Target, an ASCH domain-containing protein from Bacillota: MRALSLRPDYAWEVLTGEKVFEYRTWPTKHRGDLLICATAKKIEGFISRHAIVVVEVTDCQKLSDGTYAWKLDNIRCIKPFPVKGQQRLFNVDDSLIEYPCEQDIIVIDGEEYVTDQFFDQYYEALVD

Starting antibody Fv, numbered sequentially along each chain: VH: QVQLQESGPGLVAPSQSLSITCTVSGFSLTDYGVNWVRQPPGKGLEWLGMIFDDGDTAYNSALKSRLSISKDNSKSQVFLKMNSLHTDDTARYYCARINLEGDAYWGQGTTVTVSS VL: DIVLTQSPASLSASVGETVTITCRASGNIKDYLAWYQQKQGKSPQLLVYYADVLADGVPSRFSGSGSGTQYSLKINSLQPDDFGSYYCQHSKYDTITFGGGTKLEIK

Backbone model:
Amino acid sequence: MRALSLRPDYAWEVLTGEKVFEYRTWPTKHRGDLLICATAKKIEGFISRHAIVVVEVTDCQKLSDGTYAWKLDNIRCIKPFPVKGQQRLFNVDDSLIEYPCEQDIIVIDGEEYVTDQFFDQYYEALVD
Amino acid sequence: QVQLQESGPGLVAPSQSLSITCTVSGFSLTDYGVNWVRQPPGKGLEWLGMIFDDGDTAYNSALKSRLSISKDNSKSQVFLKMNSLHTDDTARYYCARINLEGDAYWGQGTTVTVSS
Amino acid sequence: DIVLTQSPASLSASVGETVTITCRASGNIKDYLAWYQQKQGKSPQLLVYYADVLADGVPSRFSGSGSGTQYSLKINSLQPDDFGSYYCQHSKYDTITFGGGTKLEIK
Repeated sequence: MRALSLRPDYAWEVLTGEKVFEYRTWPTKHRGDLLICATAKKIEGFISRHAIVVVEVTDCQKLSDGTYAWKLDNIRCIKPFPVKGQQRLFNVDDSLIEYPCEQDIIVIDGEEYVTDQFFDQYYEALVD
Repeated sequence: QVQLQESGPGLVAPSQSLSITCTVSGFSLTDYGVNWVRQPPGKGLEWLGMIFDDGDTAYNSALKSRLSISKDNSKSQVFLKMNSLHTDDTARYYCARINLEGDAYWGQGTTVTVSS
Repeated sequence: DIVLTQSPASLSASVGETVTITCRASGNIKDYLAWYQQKQGKSPQLLVYYADVLADGVPSRFSGSGSGTQYSLKINSLQPDDFGSYYCQHSKYDTITFGGGTKLEIK
């Protein structure tokens, strides 16, 4: 799976759905699944050095200042795992990516969420 | 184990071209980019350029007209070519897997002397 | 293009002293700064990345700090093995820049 490293706080914002655009000085032709990883920078309250969440890249828009907005959609929780990133997109072995089981997922108003138990076990336990 | 090793000509005449090969092991060139860095005798490090996992390249703007970086993924080899050599191009040339995430794998370097 | 200015260019110190090396960037580099140590005749070795994250196996007497355009490497309680050259390095997504270096010599 193609992957991208973000600051731990921004990776968390993607996980929570607060961040729906990723801004870069370079464009991408990649569409489909993207593994969001948190960099090694330790920021209190966030996870570092791990793959955090899978999203879908649906668009890449050139802005008036010459930078690019990558549209992120279809947020899917995973069991976070250690990863070292690169300067741009990089490859991560798909076999390392573990999704929640059926019993770890609840549906609220037609939307899928992980249980509080799953979130506490796999996300909150790794927070710095 | 990640390893990089440079192989170059040693001595080259001015105005000629330099060709250096970086042979890598312990990782795939389809997964990681490789950088070229040089160091003149008694001087600091100067980045020359890189080739990304997808084959795209980037170059030091001051040297870009003389540089070409390519690779052969199946042979695990990265190539540096520099045209129109000057004596100022005398340096130790390194290939390295460097990124923002704490990767710092360097070859031993190969010395290139540009002299008539 | 970002220019990195290191100071001092050279430094003499005794074993057990504490030293600080600085790196000033020509623009905001947003903590994308690494520090390398290079001993005579050897390849560079990473000490610090992301301004303040120690690389694996680096002793805790090394520390990085700074933000924006001003960054520092501090070496507490110098050991004989710490003498050599030190470089700061900034990476953009398609560009790498090194500082001019600092030679740390035994007094």

None of these binders has been made or assayed, and all structures and binding effects are computed predictions.

## Variant 1

The edits are heavy-chain p.Tyr32Pro + p.Asp53Ser. Tyr32 in CDR-H1 packs against target Gln86, and Asp53 in CDR-H2 forms a salt bridge with target Arg2. The pair is predicted to weaken binding, and the starting design remains the template. No reliable pose emerges. Losing either the ring or the charge could be responsible, as could proline's constraint on the backbone.

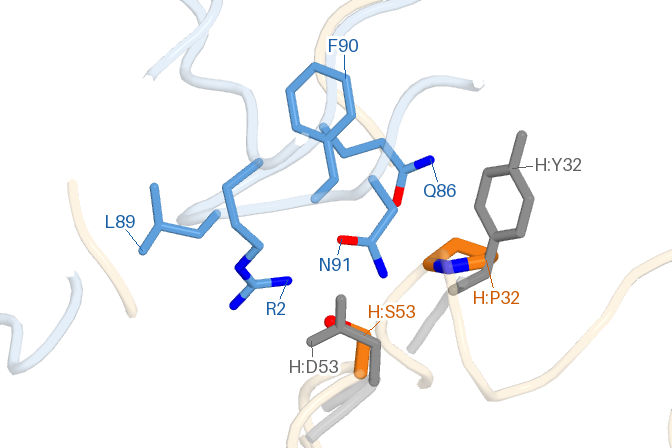
Heavy-chain p.Tyr32Pro + p.Asp53Ser near target Arg2 and Gln86, with old side chains gray, new ones orange and target residues blue. In every panel, a dashed line is a polar contact in that particular model; the description keeps to bonds found in a majority of the models.

## Variant 2

Heavy-chain p.Asp53Ser + p.Ile98Tyr is combined with light-chain p.Asp94Asn. Asp53 pairs with target Arg2, Ile98 grazes target Gln87, and Asp94 grazes Gln87 and Arg88. The variant underperforms badly in silico and is dropped. Its pose is uncertain. Removing acids near target arginines and adding bulk in CDR-H3 are both plausible costs.

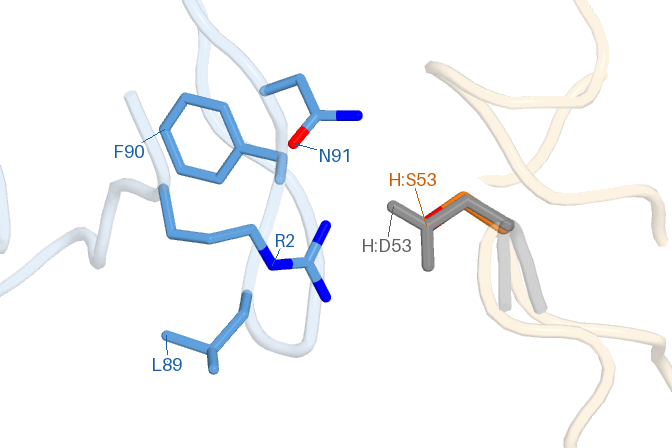
Heavy-chain p.Asp53Ser near target Arg2 and Asn91, with the variant laid onto the template's pose.

## Variant 3

Heavy-chain p.Asp53Ser now stands alone, replacing the partner of target Arg2. It is predicted to weaken binding and is not kept. Again the model cannot place the antibody with confidence. Serine is short and neutral, so the likely cost is the salt bridge, which may also have contributed in variants 1 and 2.

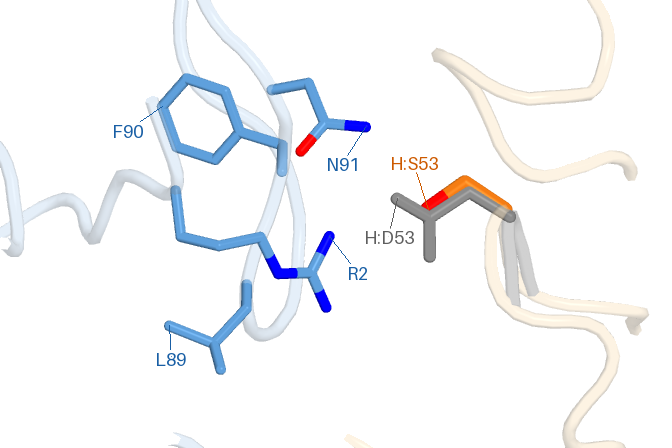
Heavy-chain p.Asp53Ser beside target Arg2, Leu89, Phe90 and Asn91.

## Variant 4

Heavy-chain p.Asp56Gly joins light-chain p.Leu54Asp. Asp56 in CDR-H2 forms a salt bridge with target Arg88, while Leu54 in CDR-L2 has no stable target contact. The combination underperforms in silico, leaving the template unchanged. No dependable pose is found. Loss of the Arg88 pairing is a natural suspect, though an indirect effect of the light-chain edit is possible.

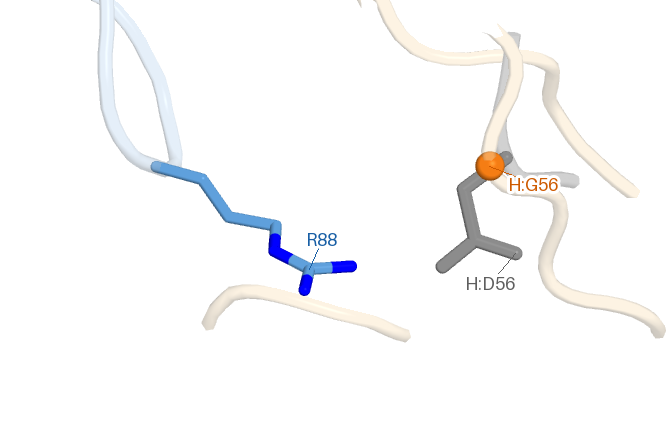
Heavy-chain p.Asp56Gly beside target Arg88.

## Variant 5

Light-chain p.Val53Ile alters a CDR-L2 residue that only brushes target Ala40, Lys41 and Arg49. The edit is predicted to strengthen binding greatly, and this variant becomes the template. Ile53 packs against Ala40, suggesting that the extra carbon lets a nonpolar side chain reach this small hydrophobic surface. Elsewhere, light-chain Ser91 gains packing on target Gln87, and light-chain Tyr50 loses its backbone hydrogen bond to Lys41.

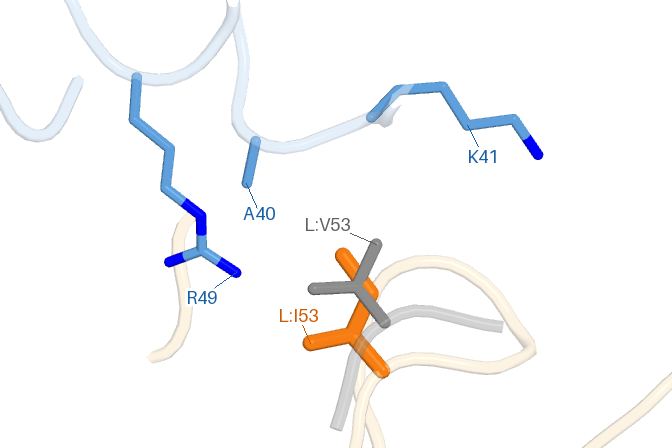
Light-chain p.Val53Ile beside target Ala40, Lys41 and Arg49.

## Variant 6

Heavy-chain p.Asp53Glu lengthens the acid that pairs with target Arg2. In silico it underperforms by a wide margin and is discarded. Glu53 still forms the salt bridge, while light-chain Ser91 loses its packing on target Gln87. Charge alone is evidently not enough. Aspartate's shorter reach may suit the spacing, although the contacts do not explain so large a drop.

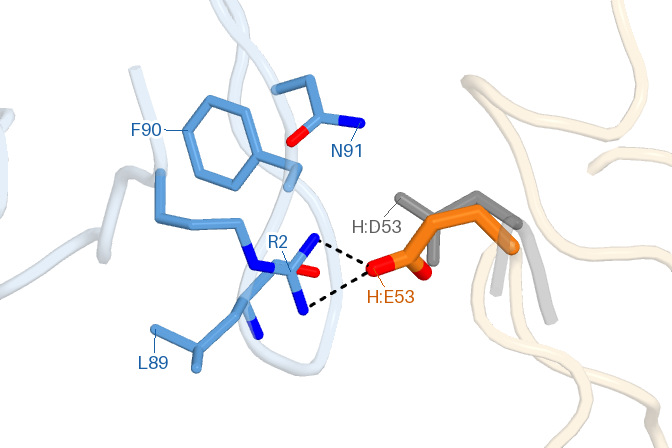
Heavy-chain p.Asp53Glu beside target Arg2, Leu89, Phe90 and Asn91.

## Variant 7

The edits are heavy-chain p.Phe52Trp + light-chain p.Tyr93Asn. Phe52 in CDR-H2 rests on target Arg88, and Tyr93 in CDR-L3 on Trp26 and Arg88. Together they are predicted to weaken binding, so the template stays.

Trp52 packs on both Gln87 and Arg88, but Asn93 keeps only Trp26. Light-chain Asp31 gains packing on target Lys41, and light-chain Ser91 loses it on Gln87. Arginine's flat guanidinium favors aromatic neighbors, so removing one ring or enlarging the other may disturb its fit.

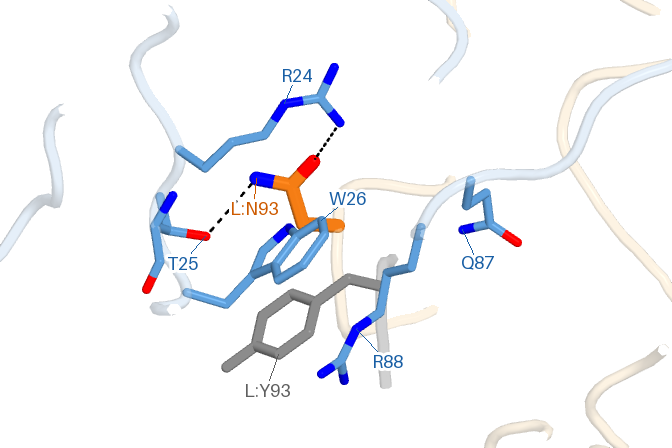
Light-chain p.Tyr93Asn near target Arg24, Trp26 and Arg88.

## Variant 8

Both edits are heavy-chain: p.Gly33Asn + p.Leu100Ile. Gly33 in CDR-H1 hardly reaches target Gln86, and Leu100 in CDR-H3 packs on Gln87. The variant outperforms the template in silico and replaces it. Asn33 makes a backbone hydrogen bond to Gln86, and Ile100 packs on Gln86 instead of Gln87. Closer engagement of this glutamine may explain the gain, but neither edit can be credited alone.

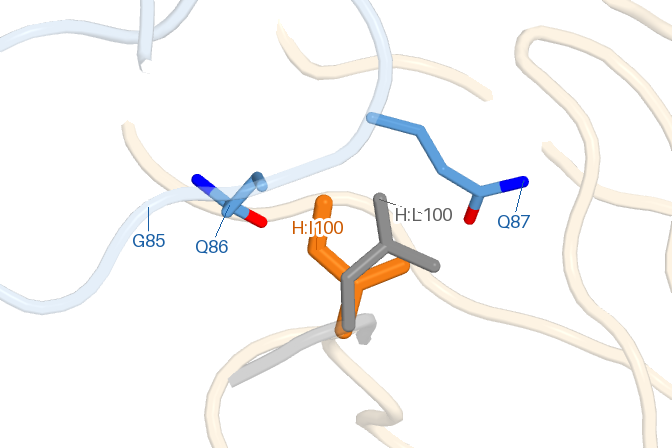
Heavy-chain p.Leu100Ile beside target Gly85, Gln86 and Gln87.

## Variant 9

Heavy-chain p.Glu101Asp comes with light-chain p.Tyr32Asp. Glu101 in CDR-H3 packs on target Thr39, Lys84 and Gly85 and hydrogen-bonds to the Ala40 backbone. Tyr32 in CDR-L1 makes no lasting target contact. The pair is predicted to strengthen binding and is carried forward.

Asp101 hydrogen-bonds to the backbones of both Ala40 and Gly85 and packs on Thr39, Ala40 and Lys84. Heavy-chain Ile100 gains packing on Gly85 and Asp103 on Lys84, while Asn99 loses its bond to the Gly85 backbone. CDR-H3 may sit more snugly. Alternatively, light-chain Asp32, still without steady contact, may complement this basic target surface from a distance.

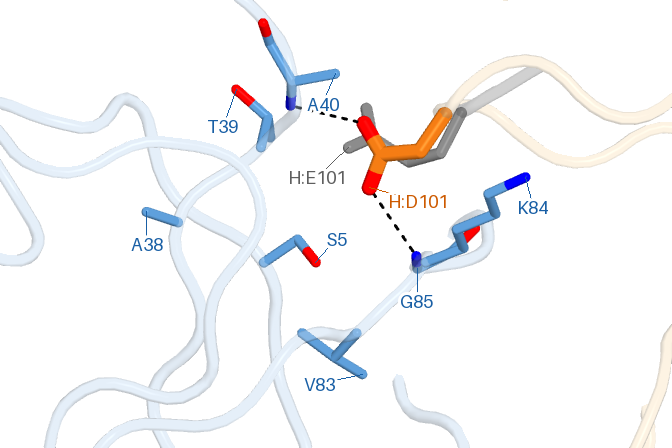
Heavy-chain p.Glu101Asp among target Thr39, Ala40, Lys84 and Gly85.

## Variant 10

All edits are light-chain: p.Lys30Asp + p.Tyr93Asn + p.Ile96Trp. Lys30 in CDR-L1 has no stable target contact, Tyr93 packs on target Trp26 and Arg88, and Ile96 grazes Gln87. Predicted binding is about unchanged, and the template is retained.

Asp30 forms a salt bridge with target Arg7 and a backbone hydrogen bond to Lys41. Trp96 hydrogen-bonds to Gln87, while Asn93 merely brushes Thr25. Light-chain Asp94 now packs on and pairs with Arg88. Backbone bonding to Gln87 moves from light-chain Lys92 and Thr95 to Ser91, and heavy-chain Met50 loses its packing there. Gains and losses appear to cancel.

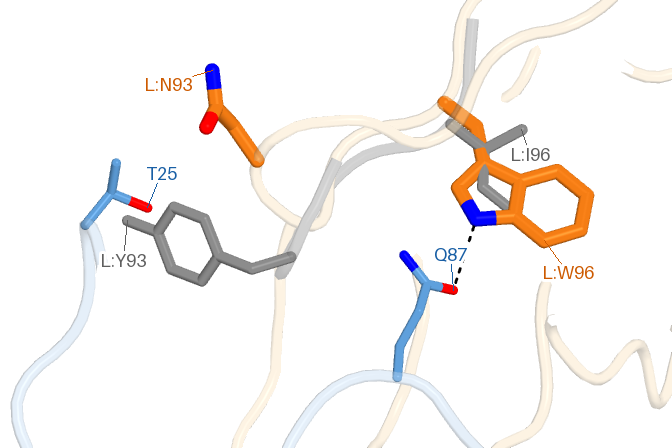
Light-chain p.Tyr93Asn + p.Ile96Trp near target Thr25 and Gln87, with the old binder laid onto the new pose.

## Variant 11

Light-chain p.Lys30Asp + p.Asp52Gln changes residues that make no steady target contact in the template. The variant performs on a par with the template in silico and is not adopted. Asp30 forms salt bridges with target Arg7 and Lys41, plus a backbone hydrogen bond to Lys41, while Gln52 stays out of steady contact. The new pairings may barely repay the cost of shedding water, or removing the CDR-L2 acid may offset them.

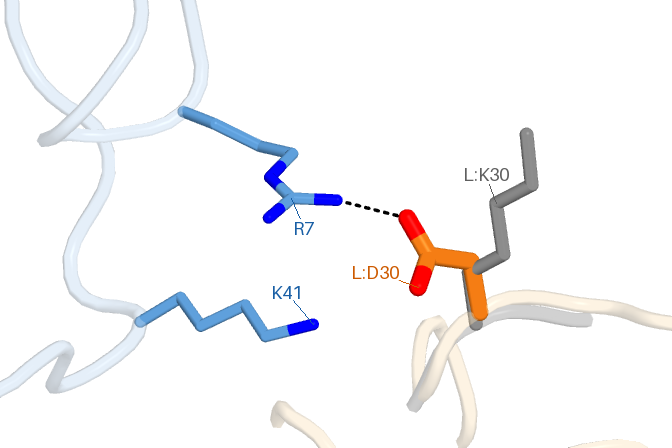
Light-chain p.Lys30Asp beside target Arg7 and Lys41.

## Variant 12

Heavy-chain p.Tyr32Leu is paired with light-chain p.Ile53Lys. Tyr32 packs on target Gln86, and Ile53 on target Ala40. Binding is predicted to weaken, and both edits are set aside. Leu32 scarcely touches Gln86, though heavy-chain Asn33 gains packing and a hydrogen bond there. Lys53 still packs on Ala40 but brings a positive charge close to target Arg49. That repulsion is a plausible cause, possibly compounded by the lost ring.

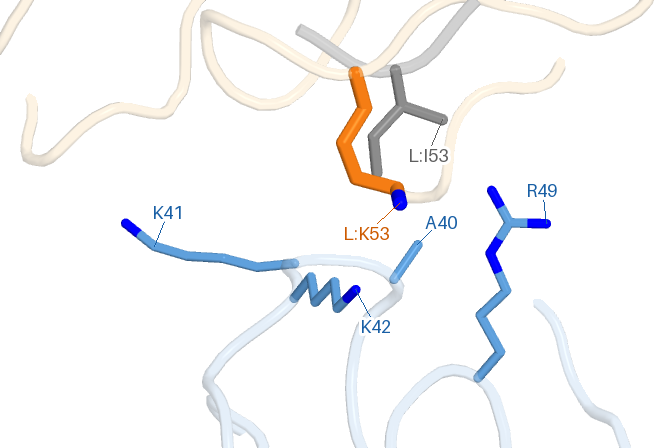
Light-chain p.Ile53Lys near target Ala40, Lys41, Lys42 and Arg49.

## Variant 13

Heavy-chain p.Ile100Leu + p.Asp101Glu restores the starting CDR-H3, alongside light-chain p.Ile53Leu. Ile100 packs on target Gly85 and Gln86 and shares a backbone hydrogen bond with Gly85. Asp101 packs on Thr39, Ala40 and Lys84 and bonds to the Ala40 and Gly85 backbones. Ile53 packs on Ala40. This combination outperforms in silico and becomes the template.

Leu100 returns to Gln87, Glu101 resumes its original contacts, and Leu53 keeps the Ala40 packing. Around target Gln86, heavy-chain Asn33 gains packing and a hydrogen bond, Asp53 gains a hydrogen bond, and Tyr32 loses its packing. This polar network may underlie the improvement, though no single edit is isolated. The reversions suggest that the earlier gains may have owed more to heavy-chain Asn33 and light-chain Asp32 than to CDR-H3.

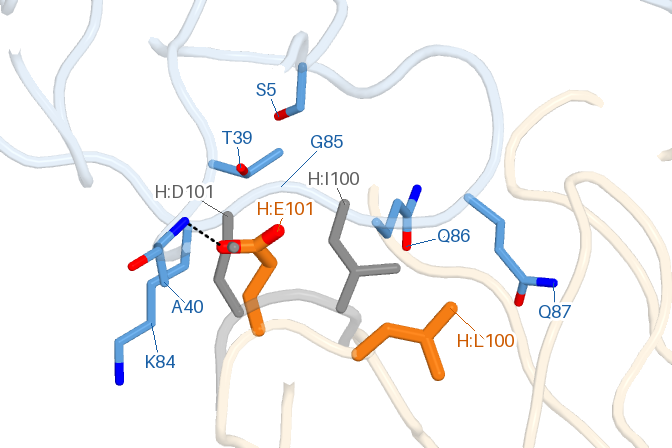
Heavy-chain p.Ile100Leu + p.Asp101Glu near target Thr39, Ala40 and Lys84 through Gln87.

## Variant 14

The edits are heavy-chain p.Asn33Ser + light-chain p.Tyr93Asp. Asn33 packs on target Gln86, hydrogen-bonds to it through backbone and side chain, and bonds to the Gln87 backbone. Tyr93 packs on target Trp26 and Arg88. The pair is predicted to weaken binding sharply and is dropped.

Ser33 keeps only the backbone bond to Gln86. Heavy-chain Asp31 and Asp53 lose hydrogen bonds to target Asn91 and Gln86, respectively, while Tyr32 regains its Gln86 packing. Asp93 pairs with target Arg24 and both packs on and hydrogen-bonds to Trp26, but leaves Arg88. Its new polar contacts apparently cannot cover the losses.

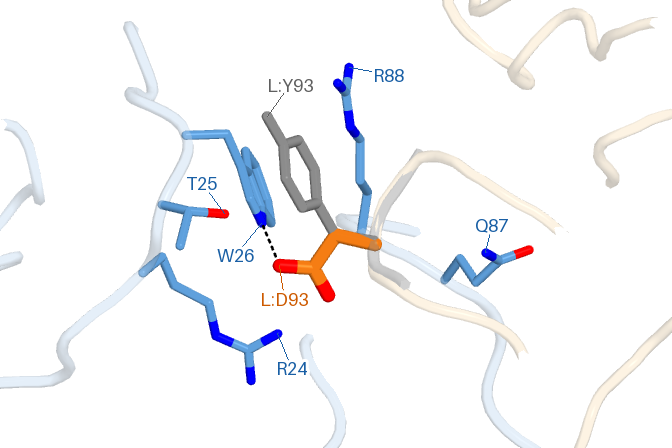
Light-chain p.Tyr93Asp near target Arg24, Trp26 and Arg88.

## Variant 15

Heavy-chain p.Asn33Ser alone shortens the residue that engages target Gln86 and the Gln87 backbone. It underperforms in silico, and the template stands. The heavy-chain contacts shift just as in variant 14, suggesting that asparagine's amide supports a network that serine cannot reach. The drop is smaller here, so light-chain p.Tyr93Asp probably added its own cost.

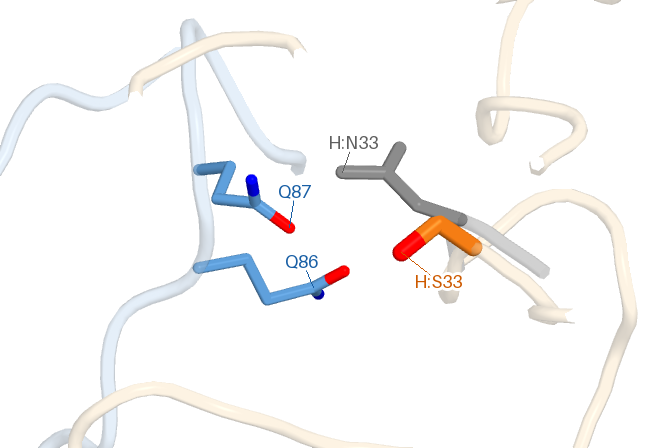
Heavy-chain p.Asn33Ser beside target Gln86 and Gln87.

## Variant 16

The edits are heavy-chain p.Phe52Tyr + p.Asp103Asn. Phe52 packs on target Arg88, and Asp103 in CDR-H3 forms a salt bridge with target Lys84. Predicted binding weakens substantially, so neither is kept. Tyr52 still packs on Arg88, but neutral Asn103 only grazes Lys84. Heavy-chain Asn33 and Asp53 each lose a hydrogen bond to Gln86, and Asp31 loses its bond to Asn91. The missing charge is a likely cause, although the added hydroxyl could also disturb the nearby network.

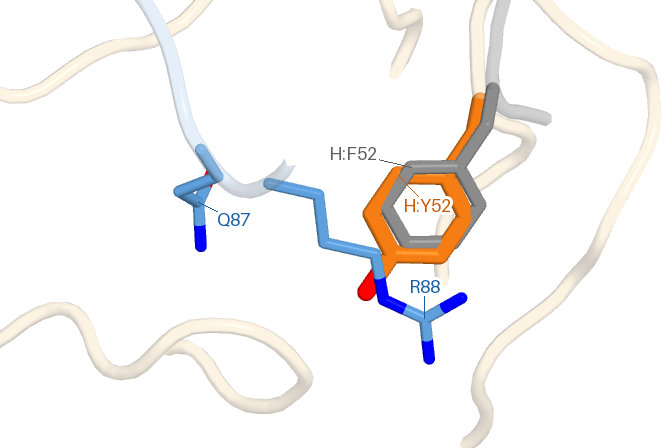
Heavy-chain p.Phe52Tyr beside target Gln87 and Arg88.

## What the predictions favor

The best design overall is variant 13: VH: QVQLQESGPGLVAPSQSLSITCTVSGFSLTDYNVNWVRQPPGKGLEWLGMIFDDGDTAYNSALKSRLSISKDNSKSQVFLKMNSLHTDDTARYYCARINLEGDAYWGQGTTVTVSS VL: DIVLTQSPASLSASVGETVTITCRASGNIKDDLAWYQQKQGKSPQLLVYYADLLADGVPSRFSGSGSGTQYSLKINSLQPDDFGSYYCQHSKYDTITFGGGTKLEIK

It differs from the start by heavy-chain p.Gly33Asn and light-chain p.Tyr32Asp + p.Val53Leu. It far outperforms the start in silico, and its interface is modelled with confidence.

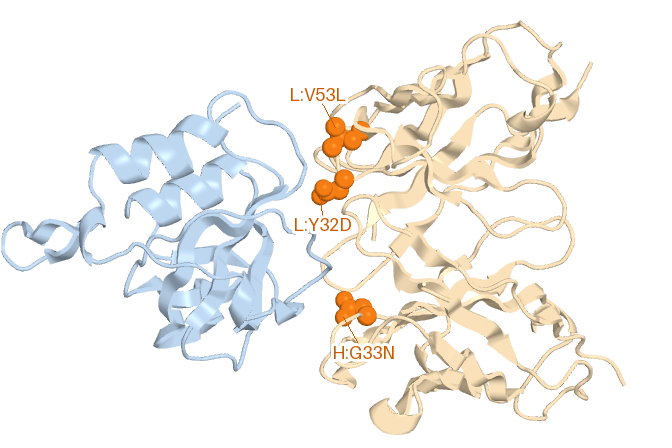
The final complex, with the target pale blue, the binder pale orange and side chains that differ from the start as orange spheres.

The predictions favor a binder that surrounds the target's Lys84 to Arg88 loop. Gln86 is best served by polar partners, especially heavy-chain Asn33, joined by Asp31 and Asp53. Gln87 takes packing from heavy-chain Met50 and Leu100 and backbone bonds from CDR-L3. Arg88 is flanked by the rings of heavy-chain Phe52 and light-chain Tyr93.

Well-placed acids meet the target's positive charges: heavy-chain Asp53 with Arg2, Asp56 with Arg88 and Asp103 with Lys84, and light-chain Asp31 with Lys41. Only Asp53 is varied in isolation, and both serine and glutamate underperform there. Target Ala40 favors a nonpolar side chain larger than valine at light-chain 53, either isoleucine or leucine, and its backbone bonds to an acid at heavy-chain 101.

The predictions argue against shortening heavy-chain Asn33 and, less firmly because edits came together, against removing the other heavy-chain acids that form salt bridges, altering the rings around Arg88 or placing a positive charge near Arg49. Extra salt bridges, such as those from light-chain Asp30, do not necessarily strengthen predicted binding.